Designing a nanobody against a deazaflavin-dependent oxidoreductase

The target is a bacterial deazaflavin-dependent oxidoreductase of the nitroreductase family.

Target sequence: MLFGDEHVRRYEETDGEVGHIWQNDAPVLILTTTGRKTGQPRKFALIYQEHEGDYVIVASKSGADSHPGWYLNLQADPEVGVQVGADKFTARARTASSAEKAELWPKMVKVWPSYDEYQEKTDRDIPVVVLERG

Starting nanobody, numbered sequentially along the chain: QVQLVETGGGLVQPGGSLRLSCTASGFTLGEYDMNWVRQAPGKGLEWLSSILGRRGMILYADSVKGRFTISRDNAKNTLYLQMNSLQPDDTAVYFCAKLEVDSMNLDFDYWGQGTQVTVSS

Folding the sequences together gives this model.
């Protein structure tokens, strides 16, 4: 089982043959953001779901009161790199509206039920991010 | 102030067992995703197991599944790792950690000093 930078490395080396499916059958993508402070690429392995040709991820930070760094990065520069299995592309990231979040949240909870608990732990409205493949 | 203190390490023969404990202070352990991670000599960090928040969903790395058991006692604010069938390549410093499991990120704002486990004949 893979975690952290080793997960990203193995995922990239194998075109997702290793690492695309994680615990609880959760599918995983690699997100590349531009570091808002350094300008350098920053890579993250994130649970996702596909929705109407787009990819959906959750900026939960396990229920912390602050946003994860990758979310702040994509707010600053919404043009992001995405790898899903062997498929590598650029996407435009956007935060789902409240109405969209209400529709997408149950889909994300289905693969990672802890998201409900994370939202309960914080007053932060946990962002749902849509990665639109141009 | 958040603190995690690991205990229960030691020297054990191959095939033996140890139970590690991690006592948390400054936060309620049962409300967060809690983890065991190890670092073998000269190696990087290896995630081993998690127990997730109030739901208590349990995850294992393939390398320890079937041999290690994570558990907790929320009344004592303590996390446990029961380690059975230990082999020399399990020799490492073992840490408990409060990690962001849903992003698979080993970002270590909150983890203990570790406890040494040595498996040798």
């Amino acid at each position: 089982m893979l975690f952290g930078d080793e997960h990203v490395r193995r995922y990239e080396e194998t075109d997702g043959e290793v690492g695309h499916i994680w615990q609880n059958d959760a599918p995983v993508l690699i997100l590349t953001t531009t570091g808002r402070k350094t300008g350098q690429p920053r890579k993250f392995a994130l649970i996702y779901q596909e929705h109407e040709g787009d990819y959906v991820i959750v900026a939960s930070k396990s229920g912390a009161d602050s946003h994860p760094g990758w979310y702040l990065n994509l707010q600053a520069d919404p043009e992001v790199g995405v790898q899903v299995g062997a498929d590598k592309f650029t996407a435009r990231a956007r935060t789902a509206s409240s109405a969209e979040k209400a529709e997408l949240w149950p889909k994300m909870v289905k693969v990672w039920p802890s998201y409900d608990e994370y939202q309960e732990k914080t007053d932060r409205d946990i962002p749902v991010v849509v990665l639109e493949r141009g | 102030q958040v603190q995690l203190v690991e205990t229960g390490g030691g020297l054990v023969q191959p095939g033996g067992s140890l139970r590690l404990s991690c006592t948390a202070s400054g936060f309620t352990l049962g409300e967060y995703d809690m983890n065991w991670v190890r670092q073998a000599p000269g190696k990087g960090l290896e995630w081993l197991s998690s127990i997730l928040g109030r739901r208590g969903m349990i995850l294992y790395a393939d390398s320890v599944k079937g041999r290690f058991t994570i558990s907790r006692d929320n009344a004592k604010n303590t996390l446990y790792l029961q380690m059975n069938s230990l082999q020399p390549d399990d020799t490492a410093v073992y840490f408990c950690a409060k990690l962001e499991v849903d992003s698979m990120n080993l970002d270590f704002d909150y983890w203990g000093q570790g406890t040494q486990v040595t498996v040798s004949s």

All structures and effects on binding here are a model's predictions rather than measurements.

1. What happens with the binder swaps E31->N and V101->I? E31 hydrogen-bonds through its backbone to target K121, and V101, in CDR3, rests against target W22. Result: The variant ranks about the same, so the parent sequence stays. N31 keeps the backbone bond, while I101 adds contact with target F3 and a backbone bond to target S62, without a net gain.

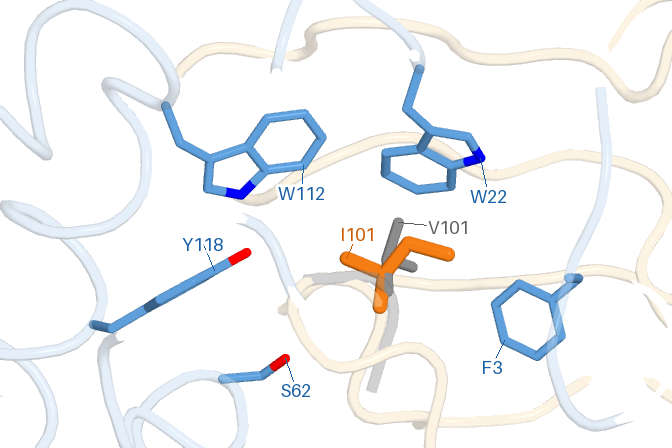
V101->I beside target F3, W22 and S62, with the old side chain gray, the new one orange and target residues blue. Only one of the repeated predictions is pictured each time, with dashes for its possible hydrogen bonds; the discussion ignores those that don't recur across predictions.

2. How do L52->S, D102->W and M104->T fare together? L52, in CDR2, touches target W112. In CDR3, D102 hydrogen-bonds to target S60 and S62, and M104 nestles among target F3, H7, W22, V28, A45 and L46. Result: The variant ranks worse. It cannot be placed reliably on the target, and no single swap can be blamed.

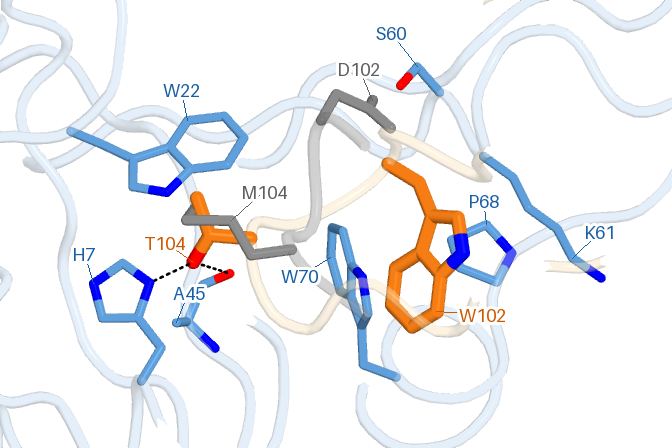
M104->T and D102->W, with target H7, W22, S60 and K61.

3. What about M104->Y alone, putting an aromatic ring where methionine meets that largely nonpolar pocket? Result: This swap is predicted to weaken binding. No dependable pose emerges, but tyrosine's rigid shape or polar hydroxyl may suit the pocket poorly.

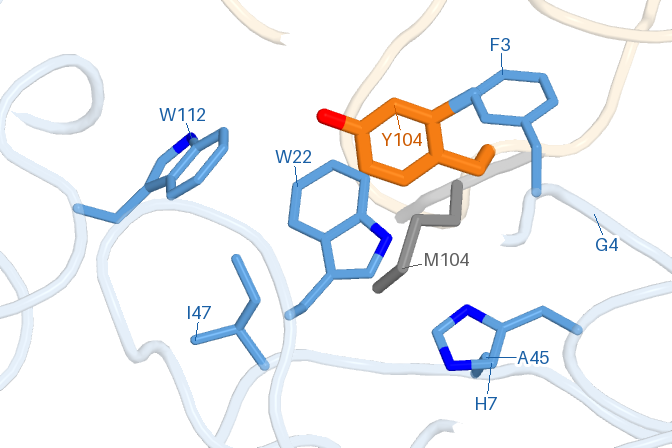
M104->Y, with target F3, H7, W22 and A45.

4. Suppose D33->S accompanies D102->E? D33, in CDR1, hydrogen-bonds to target Y118, while D102 bonds to the target's S60 and S62. Result: The pair ranks worse, and its placement is uncertain. Glutamate keeps the charge but may be too long for the serine site, or the loss of D33's bond may be responsible.

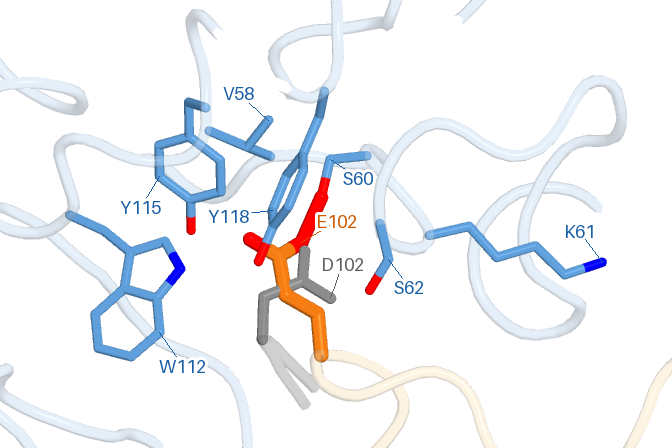
D102->E, with target S60, S62, Y115 and Y118.

5. What does L99->W do at a CDR3 position that only grazes target S62? Result: Binding is predicted to weaken. There is no trustworthy pose to inspect, though tryptophan may be too bulky for the base of this loop.

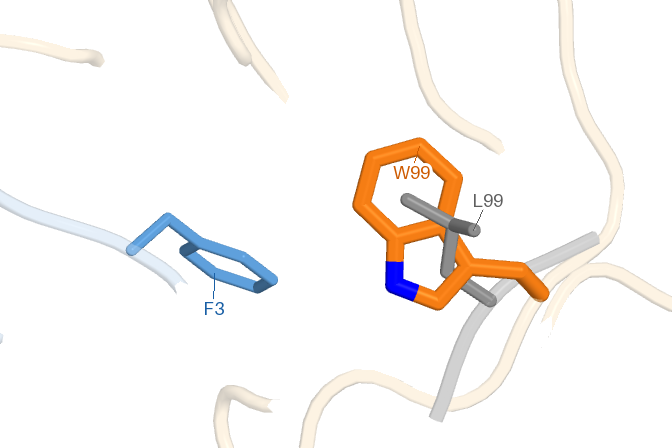
L99->W, with target F3.

6. How about R54->N with M104->W? R54, in CDR2, lies against target E117 and forms a salt bridge with target E120, while M104 occupies the pocket beside target W22. Result: This variant ranks worse and yields no reliable pose. Losing the charge, overfilling the pocket, or both could account for it.

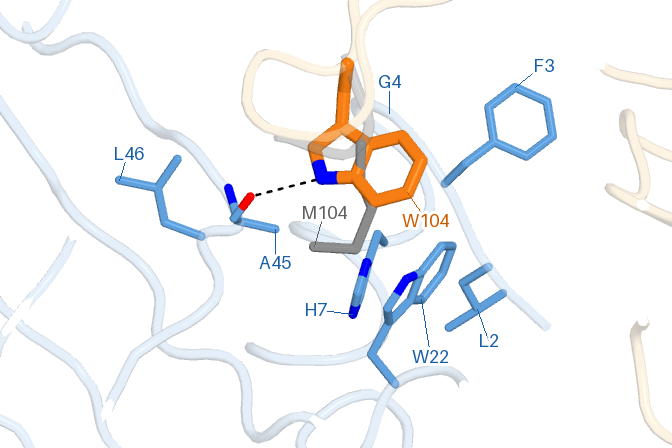
M104->W, with target F3, H7, W22 and L46.

7. What follows from V101->I, M104->F and D109->S, all in CDR3? V101 touches target W22, M104 sits in the adjoining pocket, and D109 has no lasting target contact. Result: The variant ranks far better and becomes the parent sequence. I101 reaches target W22 and W112, F104 lies against target H7, W22, V28 and A45, and S109 remains unengaged. The binder's framework also gains contacts, V37 and L45 with target F3 and W47 with target W22, although a few loop contacts go. Phenylalanine plausibly fits because it lacks tyrosine's hydroxyl and tryptophan's bulk, but the credit belongs to the three swaps together.

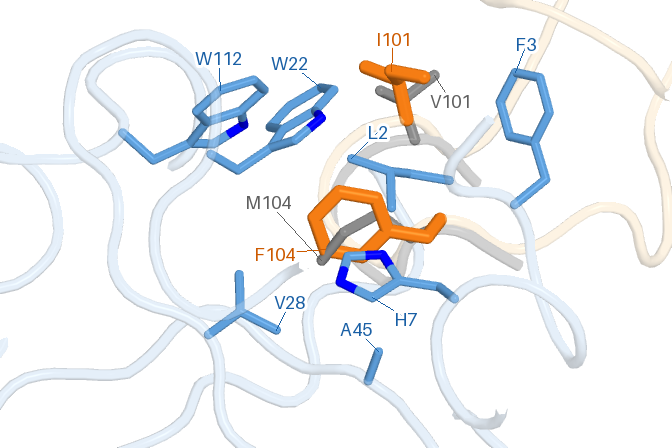
M104->F and V101->I, with target H7, W22, V28, A45 and W112.

8. Where do E31->I, L59->Y and L99->D lead? E31 has its backbone bond to target K121, L59 in CDR2 touches target Q23 and W112, and L99 now meets target F3. Result: The combination ranks far worse. I31 and Y59 keep their predecessors' contacts, but D99 trades F3 for target S62. Despite new CDR1 contacts, binder V37 and L45 also leave F3, and binder R55 loses its salt bridge to target E120. A charge at 99 may disrupt the nonpolar cluster around F3, though this variant does not isolate it.

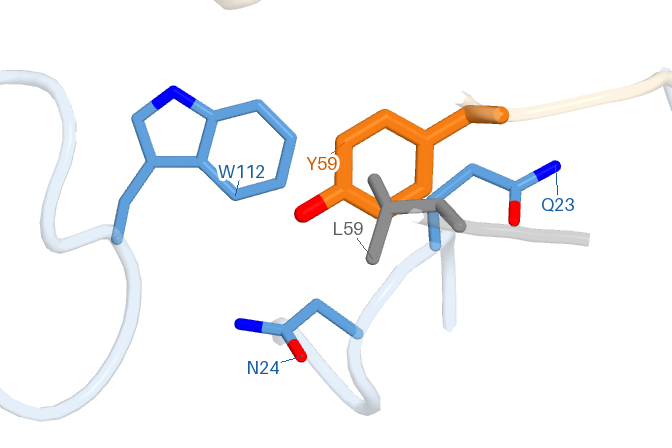
L59->Y, with target Q23, N24 and W112.

9. What if R54->Q alone replaces the arginine that leans on target E117 and pairs with target E120? Result: The swap is predicted to weaken binding. Q54 retains only the backbone bond to E117, which suggests that a long, positive side chain matters beside this acidic helix.

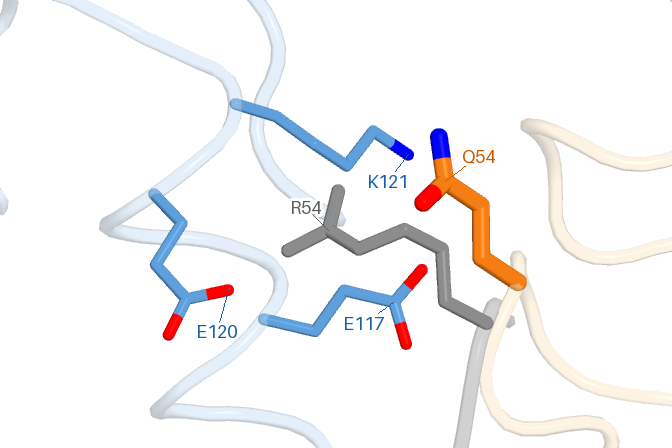
R54->Q, with target E117, E120 and K121.

10. How does the binder respond to M57->T and F108->Y? M57, in CDR2, touches target N24 and P113, and F108, in CDR3, touches target K61. Result: The variant ranks worse than the parent sequence. Y108 still meets K61 and binder W47 gains target M1, but T57 holds no stable contact. Threonine's shorter reach is a likely cause, although the hydroxyl at 108 could contribute.

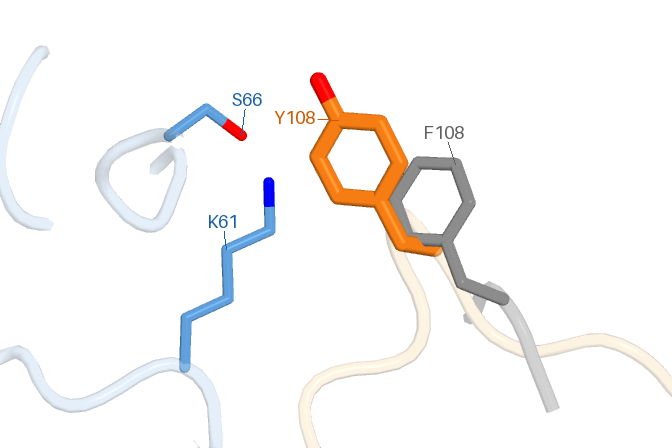
F108->Y, with target K61 and S66.

11. What does D102->W do by itself? The aspartate hydrogen-bonds to target S60 and S62 and sits against target W112 and Y118. Result: It is predicted to weaken binding greatly, and no credible pose is found. Tryptophan probably crowds the site while removing the carboxylate that accepts the serines' hydrogen bonds.

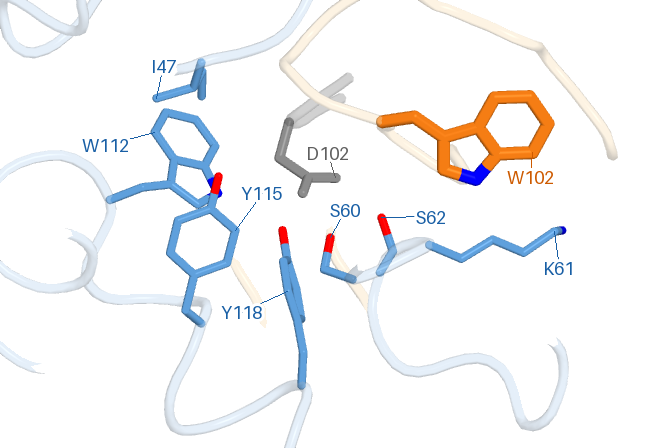
D102->W laid onto the earlier design's pose, with target S60, S62, W112 and Y118.

12. And R55->F with L99->V? R55, in CDR2, makes a backbone bond to target E117 and a salt bridge with target E120, while L99 touches target F3. Result: This pair ranks worse. F55 keeps the backbone bond and settles against target P113 and E117, but the salt bridge is gone. V99 still reaches F3, though binder L45 no longer does. The added packing may not repay these losses.

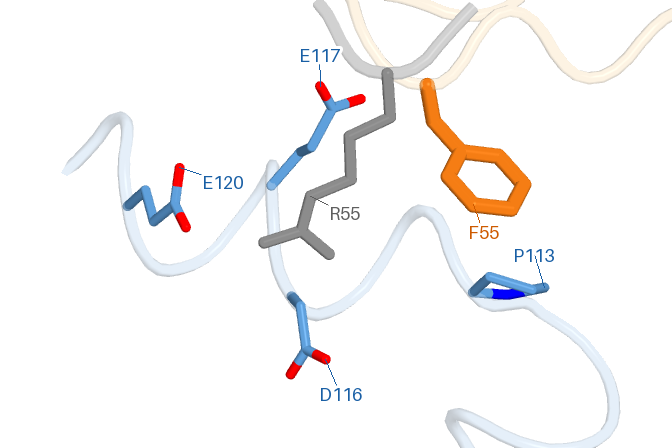
R55->F, with target P113, E117 and E120.

13. What comes of S103->D and D107->A in CDR3? S103 only brushes target A45 and L46, and D107 has no persistent partner on the target. Result: The variant ranks better and is carried forward as the parent sequence. The pose shifts, with D103 against target K61 and A107 still unengaged. Binder D33 and N35 gain hydrogen bonds to target S114 and Q23 respectively, while binder V37 and L45 leave target F3. Moving a negative charge nearer the lysine may favor this arrangement, but the two swaps cannot be separated.

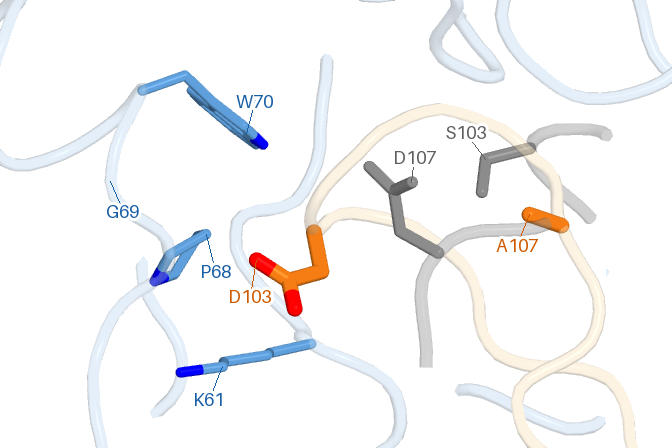
S103->D and D107->A, with the old binder laid onto the new pose beside target K61, P68, G69 and W70.

14. What is the effect of Y32->F, which removes a hydroxyl from a CDR1 ring resting on target K121? Result: The swap is predicted to strengthen binding and joins the parent sequence. F32 touches the same lysine, so the contacts do not explain the gain.

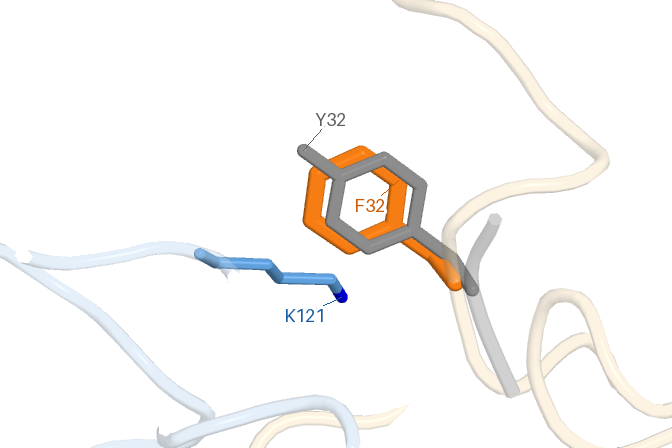
Y32->F, with target K121.

15. How do R54->Y, E100->D and F108->P turn out? R54 bonds to target E117 and pairs with target E120, E100 in CDR3 skims target S62, and F108 now touches target F3. Result: The variant ranks worse. Y54 replaces the salt bridge with a hydrogen bond, while D100 and P108 keep the same partners. Binder D103 gains a salt bridge to target K61, but binder F32 leaves target K121, and CDR3 loses backbone bonds to target K61 and S62. The missing charge at 54 or a loop reshaped by proline could be responsible.

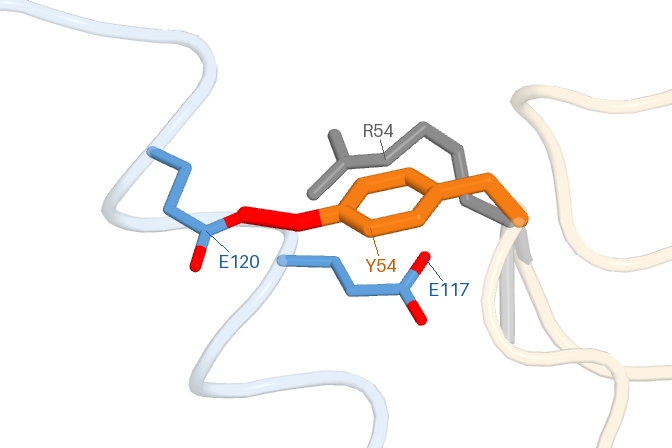
R54->Y, with target E117 and E120.

The best design is variant 14, which ranks far better than the start and carries Y32->F, V101->I, S103->D, M104->F, D107->A and D109->S.

Final sequence: QVQLVETGGGLVQPGGSLRLSCTASGFTLGEFDMNWVRQAPGKGLEWLSSILGRRGMILYADSVKGRFTISRDNAKNTLYLQMNSLQPDDTAVYFCAKLEIDDFNLAFSYWGQGTQVTVSS

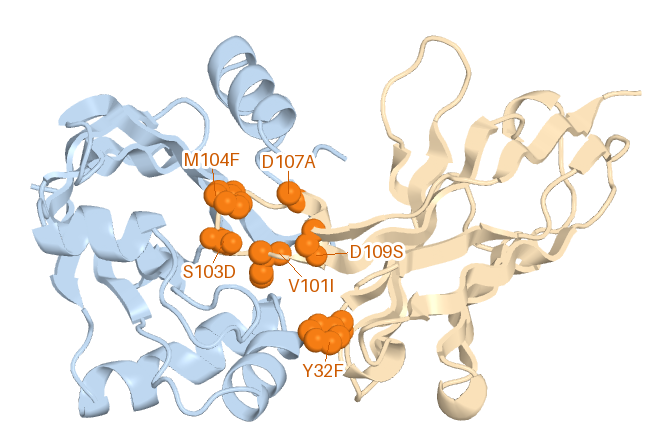
The final complex, with the target pale blue, the binder pale orange and side chains that differ from the start as orange spheres.

So what does this target want from a binder? The predictions favor a CDR3 that combines nonpolar packing with closely fitted hydrogen bonds. Binder L99 and I101 cover target W22 and W112, the small acidic D102 bonds to target S60 and Y115, and D103 lies beside target K61. Phenylalanine at binder position 104 belongs to the largest gain, yet in the final pose it is binder L106 that meets target G4, W22 and V28. That site appears to want a hydrophobic occupant, whichever position supplies it.

Outside CDR3, the predictions favor arginines at binder positions 54 and 55 facing target E117 and E120, phenylalanine at 32 against target K121, and probably a long side chain at 57 reaching target P113. They disfavor tryptophan at binder positions 99 and 102, tyrosine at 104 and glutamine at 54. Less certainly, because the evidence comes from combined swaps, they also argue against a charge at 99 or giving up the arginine at 55.